The target is a phage protein from Bacillales, and the sequence used here may be just one domain of it.

Target sequence: MAVAELIGGLLEGILMSFPSKKNRTINNKFRLLRKESWYKEKYSALIQMNHSVRGFVEQTEIENILKDPEATKKFQIEFEKVLKKEDL

The site of interest centres on target residues Lys40 to His51, a stretch of helix and loop that mixes polar and hydrophobic side chains. It also takes in Met16, Arg31, Arg34 and the C-terminal residues Glu86, Asp87 and Leu88. The binder is a helical minibinder of 70 residues.

Starting design: SMTPAELFHKKLIKGLVRLNKKGTSYESLIEMLEKARAKVAPYVDKSPEAKKIFQSLTDAINVLEEDLND

Folding the sequences together gives this model.
Amino acid sequence: MAVAELIGGLLEGILMSFPSKKNRTINNKFRLLRKESWYKEKYSALIQMNHSVRGFVEQTEIENILKDPEATKKFQIEFEKVLKKEDL
Amino acid sequence: SMTPAELFHKKLIKGLVRLNKKGTSYESLIEMLEKARAKVAPYVDKSPEAKKIFQSLTDAINVLEEDLND
């Protein structure tokens, strides 16, 4: 194996691990959710890796919803429907 | 339709969430993931699917480790 192939593999691994702007936005929304006790106590951090869960959260204005208790309750209901559909 | 690596990712996350709900600690999940990743590691340069599987295992470890360190 040439040294260039080894270096290329290391660089590819680093680049694949580098978060995209879209993933950073979605990950920040999950970070906000995990600060909520009702969320952190009930849900594993791992559910954020499910593609459907990520898509649902991506399209949700988490930052605004968490400021409004009524909107939070509606989010909780819809979120549970997504988890049930994904068997989580 | 899903590729084999995509199906693996979906089933992996479902299985880990279920184990955690039954009381398996994050530390135990990380140990299991590290062992699985080691079994896949020899194939990552030979198979694009193995590489994607390796990445799914790595991402899960990173998520759990980040939460443990908070």

Every structure and outcome here is computed by modelling the complex, and none is measured. Each step alters the incumbent, the best design so far. The first incumbent is the starting design, which has no reliable placement on the target.

## Step 1: Positions 59, 66 and 67

Changing binder Asp59 to Asn, Glu66 to Asp and Asp67 to Asn leaves predicted binding about level. These changes remove two negative charges from helix 3 and shorten a third acidic side chain. Neither version docks convincingly, so there are no contacts to compare, and the incumbent stays.

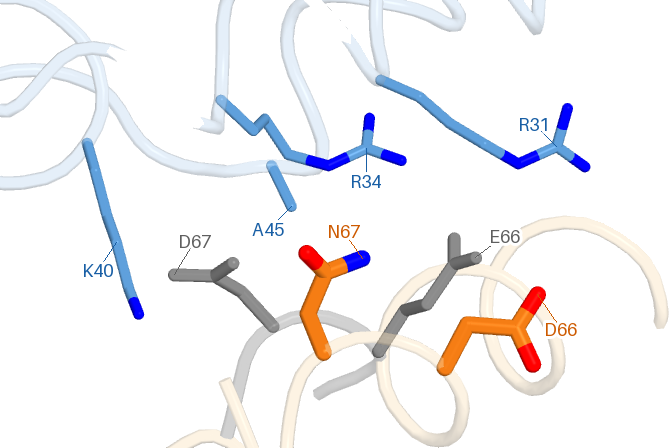
Binder Asp67 to Asn and Glu66 to Asp near target Arg31, Arg34, Lys40 and Ala45, with old side chains gray, new ones orange and target residues blue. Throughout, dashed lines are the polar contacts of just the one model drawn; some don't hold up in repeat predictions, and the text doesn't count them.

## Step 2: Positions 13, 18 and 60

Together, binder Ile13 to Leu, Arg18 to His and Ala60 to Glu are predicted to weaken binding. Helix 1 has a hydrophobic side chain reshaped and largely loses a positive charge, while helix 3 gains an acid. The placement remains uncertain, no single change can be blamed, and all are dropped.

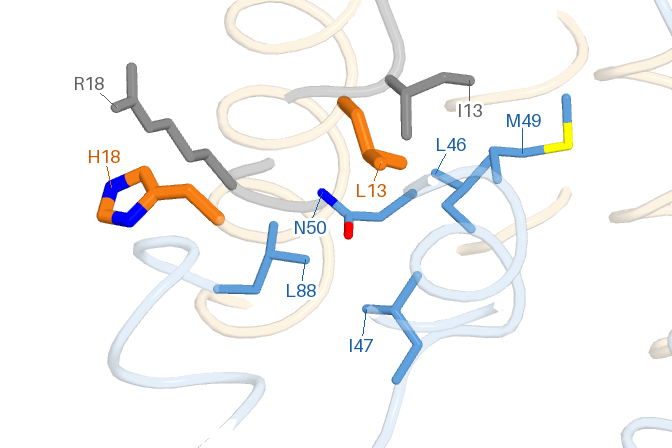
Binder Ile13 to Leu and Arg18 to His near target Leu46, Ile47, Met49, Asn50 and Leu88, with the old binder overlaid on the new pose.

## Step 3: Positions 18, 60 and 66

Binder Arg18 to Lys, Ala60 to Pro and Glu66 to Arg compute as worse than the incumbent and are set aside. Proline tends to disrupt a helix, and Arg66 reverses a charge. Either could matter, but there is no dependable pose to check them against.

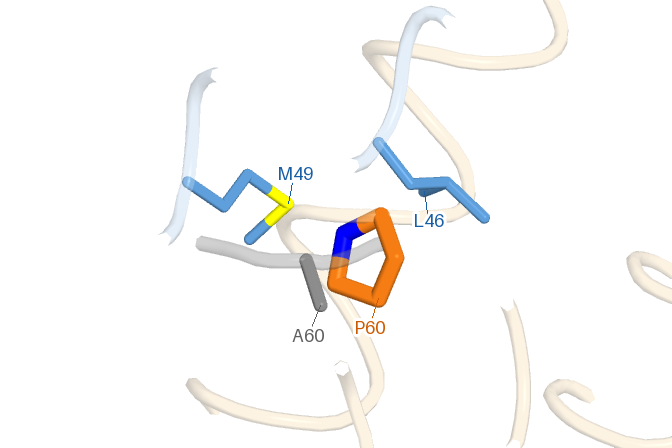
Binder Ala60 to Pro beside target Leu46 and Met49.

## Step 4: Position 17

With Val17 changed to Gln, the binder is expected to hold the target more loosely. A compact hydrophobic side chain on helix 1 becomes longer and polar. Losing a nonpolar surface may be the cost, although neither design settles on the target. Val17 stays.

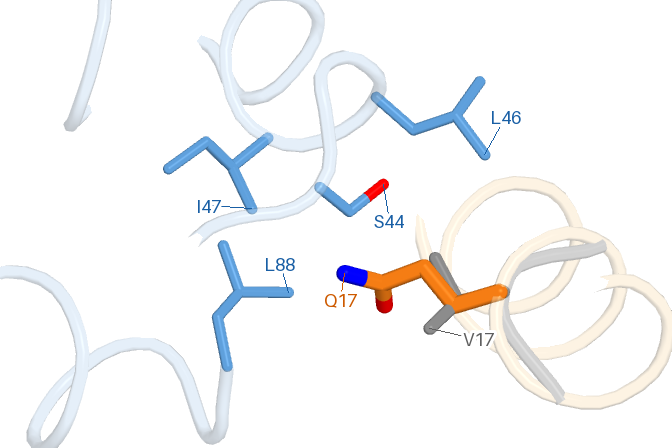
Binder Val17 to Gln near target Ser44, Leu46, Ile47 and Leu88, with the old binder overlaid on the new pose.

## Step 5: Positions 18, 60 and 64

For binder Arg18 to Glu, Ala60 to Phe and Leu64 to Phe, predicted binding moves downward. The set reverses a charge on helix 1 and adds two bulky rings to helix 3. Docking is still unresolved, so contacts offer no explanation, and the incumbent stands.

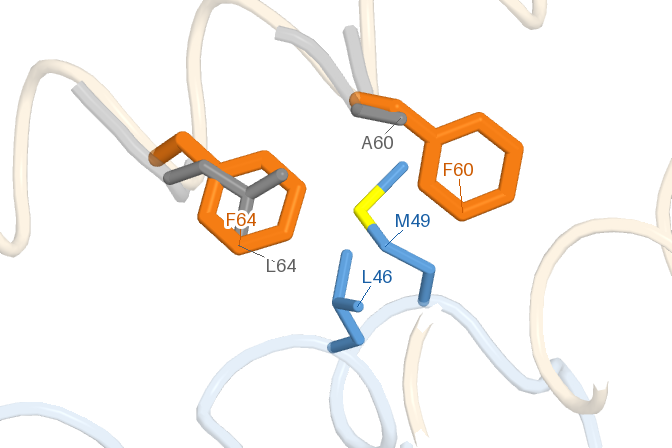
Binder Ala60 to Phe and Leu64 to Phe beside target Leu46 and Met49.

## Step 6: Position 60

On its own, binder Ala60 to Phe is predicted to weaken binding, again without a trustworthy pose. Glu, Pro and Phe have now all appeared here in poorer designs, though only Phe was tried alone. This helix 3 position may prefer a small, helix-friendly residue, and Ala remains.

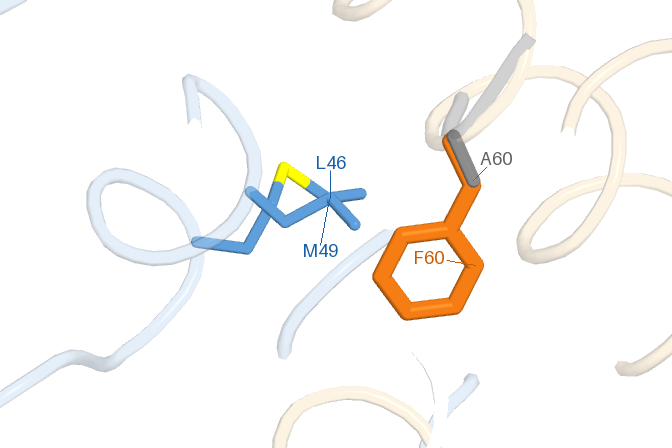
Binder Ala60 to Phe beside target Leu46 and Met49, with the old binder overlaid on the new pose.

## Step 7: Position 20

Binder Asn20 to Glu computes as far better than the incumbent. The complex now has a well-defined pose, in which Glu20 on helix 1 forms a hydrogen bond to Ser44 in a target loop. Asn can form hydrogen bonds too, so the longer reach or the charge of Glu may be what helps. This design becomes the incumbent.

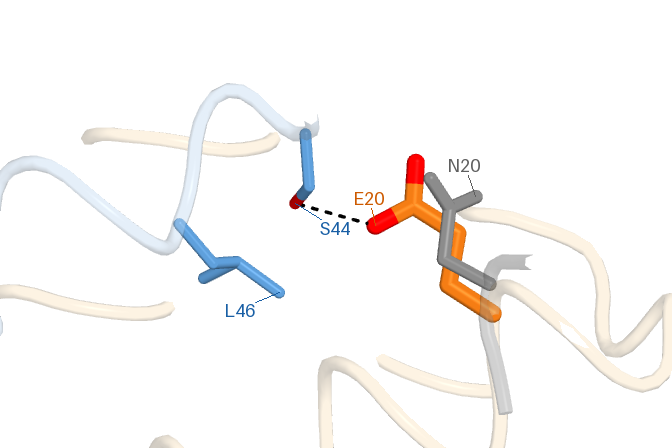
Binder Asn20 to Glu near target Ser44 and Leu46.

## Step 8: Position 20

Once Glu20 is changed to Tyr, the binder is expected to bind far more loosely. The hydrogen bond to target Ser44 disappears along with the reliable pose. Tyr has a hydroxyl, but at the tip of a large, rigid ring, probably poorly placed for this partner. Glu20 is kept.

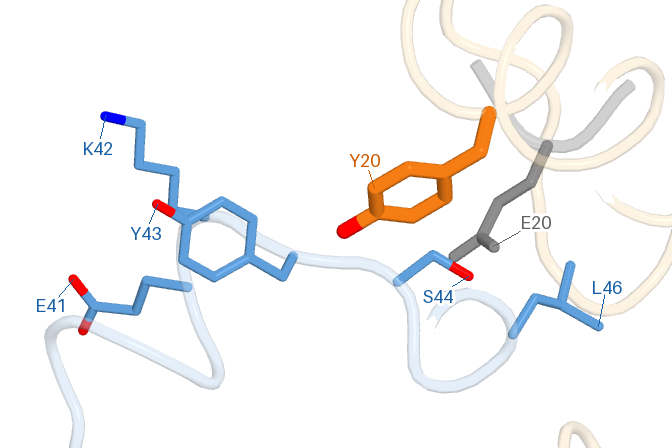
Binder Glu20 to Tyr near target Glu41, Lys42, Tyr43, Ser44 and Leu46.

## Step 9: Position 67

Binder Asp67 to Tyr sends predicted binding sharply downward. In the incumbent, this helix 3 aspartate forms a salt bridge with target Arg34 and rests against Ala45. With Tyr, the binder no longer docks convincingly. A bulky neutral ring cannot replace the charge pairing and may also crowd the site, so Asp67 stays.

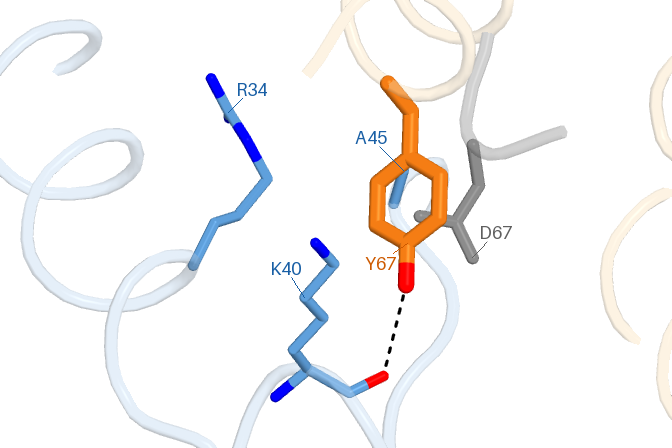
Binder Asp67 to Tyr near target Arg34, Lys40 and Ala45.

## Step 10: Position 21

Binder Lys21 to Tyr is predicted to strengthen binding. Lys21 on helix 1 makes a hydrogen bond to the backbone of target Leu88, whereas Tyr21 bonds to the backbone of Ser44 and lies against that residue. The pose shifts, bringing binder Val17 against target Ser44 and Ile47, and binder Glu20 into closer contact with Ser44. The ring seems to seat helix 1 more snugly along this stretch, and the variant becomes the incumbent.

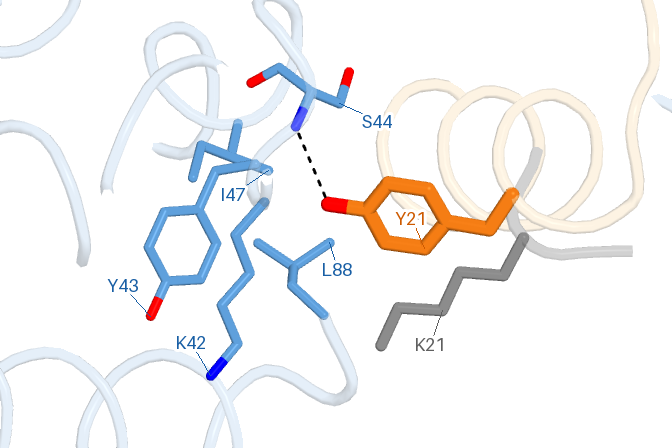
Binder Lys21 to Tyr near target Lys42, Tyr43, Ser44, Ile47 and Leu88.

## Step 11: Positions 4, 9 and 26

Binder Pro4 to Ala, His9 to Gly and Tyr26 to Lys compute as far worse than the incumbent. His9 on helix 1 contacts target Met49 and His51 and forms a hydrogen bond to the Met49 backbone; Gly keeps none of this. Position 26 on helix 2 loses a glancing contact with target Ala45, while position 4 has no lasting contact either way.

The binder moves, and its Asp59, Val63 and Glu66 gain contacts with target Ser17, Gln48 and Arg34, respectively. These evidently do not compensate. Gly9 is a plausible suspect but is not isolated here, and the set is dropped.

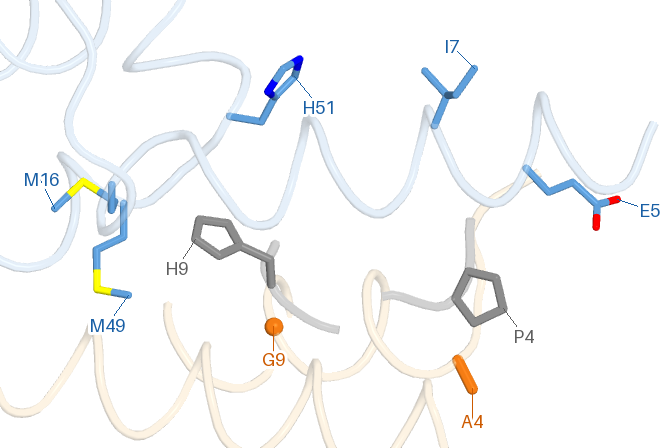
Binder His9 to Gly and Pro4 to Ala, shown with target Glu5, Ile7, Met16, Met49 and His51.

## Step 12: Position 10

With Lys10 changed to Tyr, the binder is expected to hold the target much more weakly. Lys10 on helix 1 forms a salt bridge with target Glu86. Tyr only grazes Asn50 and Glu86, and the pose shifts. The acidic partner appears to need a positive charge opposite it, so Lys10 is retained.

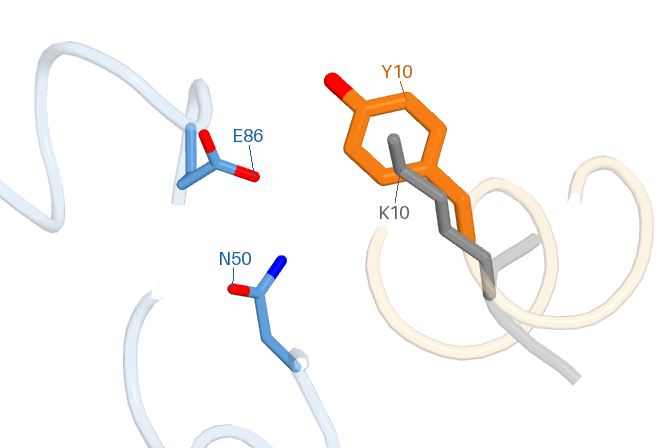
Binder Lys10 to Tyr near target Asn50 and Glu86.

## Step 13: Position 9

For binder His9 to Ser alone, predicted binding falls steeply. Like Gly, Ser loses the contacts with target Met49 and His51, including the backbone hydrogen bond. The binder shifts and its Lys52 meets target Leu15. A very small side chain seems inadequate here, at least with the rest unchanged, and the incumbent stays.

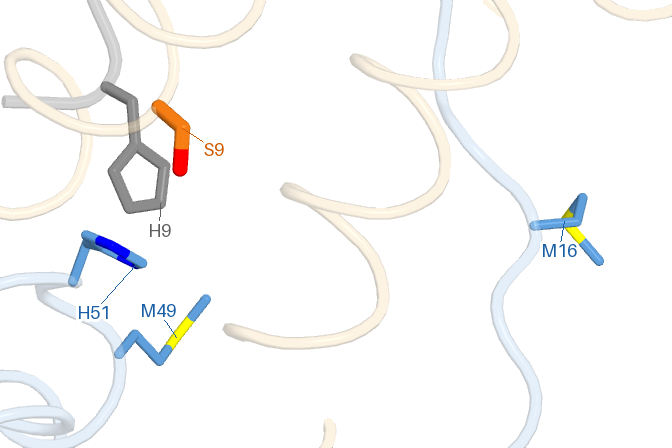
Binder His9 to Ser, shown with target Met16, Met49 and His51.

## Step 14: Positions 12, 18 and 49

Binder Leu12 to Val, Arg18 to Lys and Glu49 to Met are predicted to weaken binding greatly. Locally they look promising: Val12 reaches target Glu5 and Leu6, where Leu had no lasting contact, and Lys18 forms a salt bridge with target Asp87, which Arg only brushed. Binder position 49 has no stable contact in either form.

However, the pose shifts. Binder Lys14 gains contact with target Leu88, but binder His9 no longer nestles against target Met49 and His51. New contacts can come with a poorer overall fit, and the set is discarded.

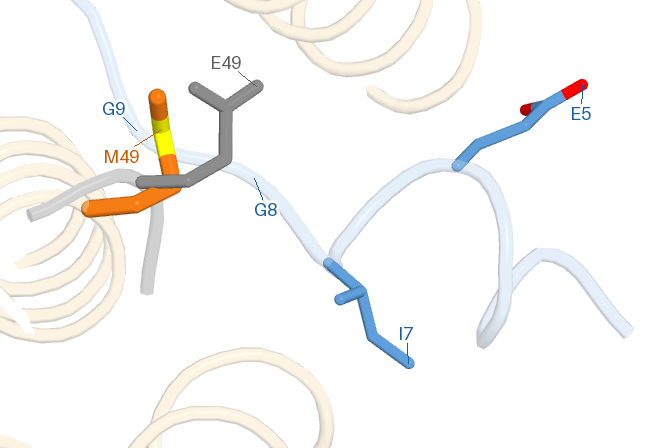
Binder Glu49 to Met, shown with target Glu5, Ile7, Gly8 and Gly9.

## Step 15: Positions 9, 20 and 51

Binder His9 to Met, Glu20 to His and Lys51 to Met compute as better than the incumbent. His20 preserves the hydrogen bond and close contact with target Ser44, so that interaction does not require a negative charge. On helix 3, Met51 makes a hydrophobic contact with target Met16, where Lys had no lasting partner. Met9 gives up the contacts of His9, which are therefore dispensable in this combination.

As the pose shifts, binder Val63 trades target Leu46 and Met49 for Gln48, binder Asp59 meets Met49, and binder Lys14 meets Leu88. No single change can take the credit, and all three enter the incumbent.

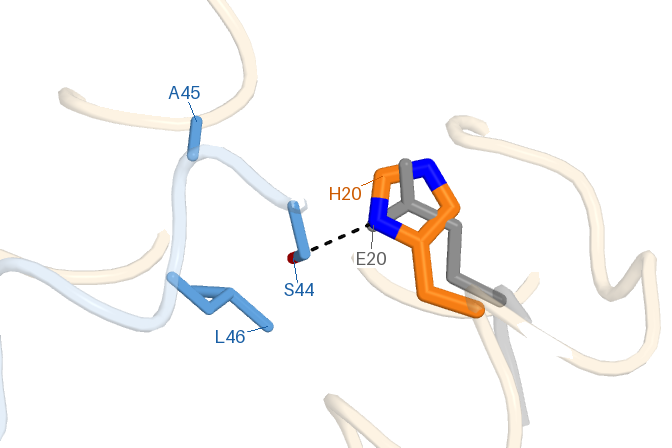
Binder Glu20 to His near target Ser44, Ala45 and Leu46.

## Step 16: Position 21

Once Tyr21 is changed to Gln, the binder is expected to bind far more loosely. Tyr21 lies against target Tyr43 and Ser44 and bonds to the Ser44 backbone. Gln instead bonds to the Leu88 backbone, as Lys did.

The binder moves, and its Tyr26 gains a hydrogen bond to the target Ala45 backbone. But binder His20 loses its bond to Ser44, and binder Met51 leaves Met16. The ring probably anchors the pose in a way that flexible polar side chains do not, so Tyr21 stays.

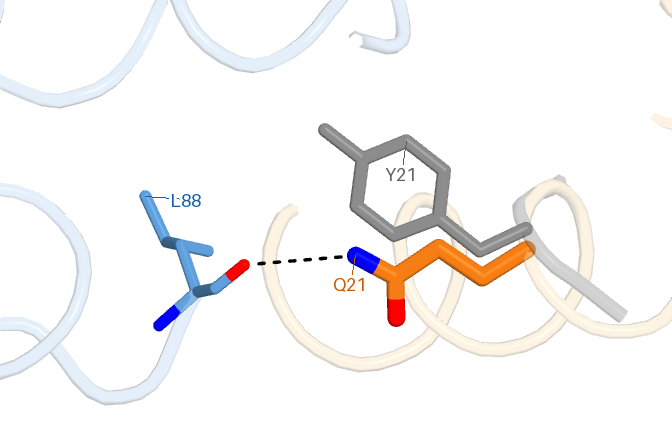
Binder Tyr21 to Gln near target Leu88, with the old binder overlaid on the new pose.

## The resulting design

The best design overall is the one from step 15. Relative to the start, it carries His9 to Met, Asn20 to His, Lys21 to Tyr and Lys51 to Met. It is predicted to bind far better, with a confidently modelled interface.

Final design: SMTPAELFMKKLIKGLVRLHYKGTSYESLIEMLEKARAKVAPYVDKSPEAMKIFQSLTDAINVLEEDLND

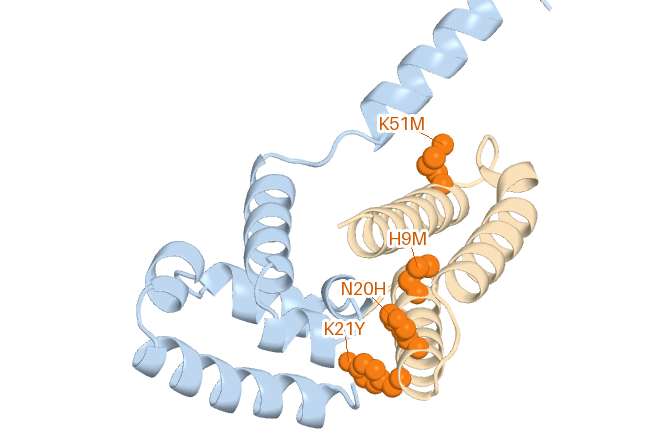
The whole final complex, with the target pale blue, the binder pale orange and side chains that differ from the start as orange spheres.

## What this target wants

The predictions favor a firm hold on the target loop at Tyr43 and Ser44. Binder position 20 does well with Glu or His, which can hydrogen bond to Ser44, and position 21 with Tyr, which combines ring contact with a backbone hydrogen bond.

Beside that loop, they favor a hydrophobic centre. Binder Ile13, Leu16, Val17, Ala60 and Leu64 together cover target Leu46, Ile47 and Met49, while binder Val63 meets Ala45 and Gln48, and binder Met51 reaches Met16. Most of these roles are read from the final model and were not tested singly.

At the edges, they favor complementary charges. Binder Lys10 pairs with target Glu86, and Lys14 and Arg18 with Asp87. On helix 3, binder Glu66 pairs with target Arg31 and Arg34, and Asp67 with Lys40.

The predictions argue against Tyr at binder positions 10, 20 and 67, Gln at 21, and very small residues at 9. Gln at 17 and Phe at 60 also fare poorly, though both were tried before there was a reliable pose. Above all, they favor judging a new contact by the whole interface, since a shift in pose can cost more than the contact adds.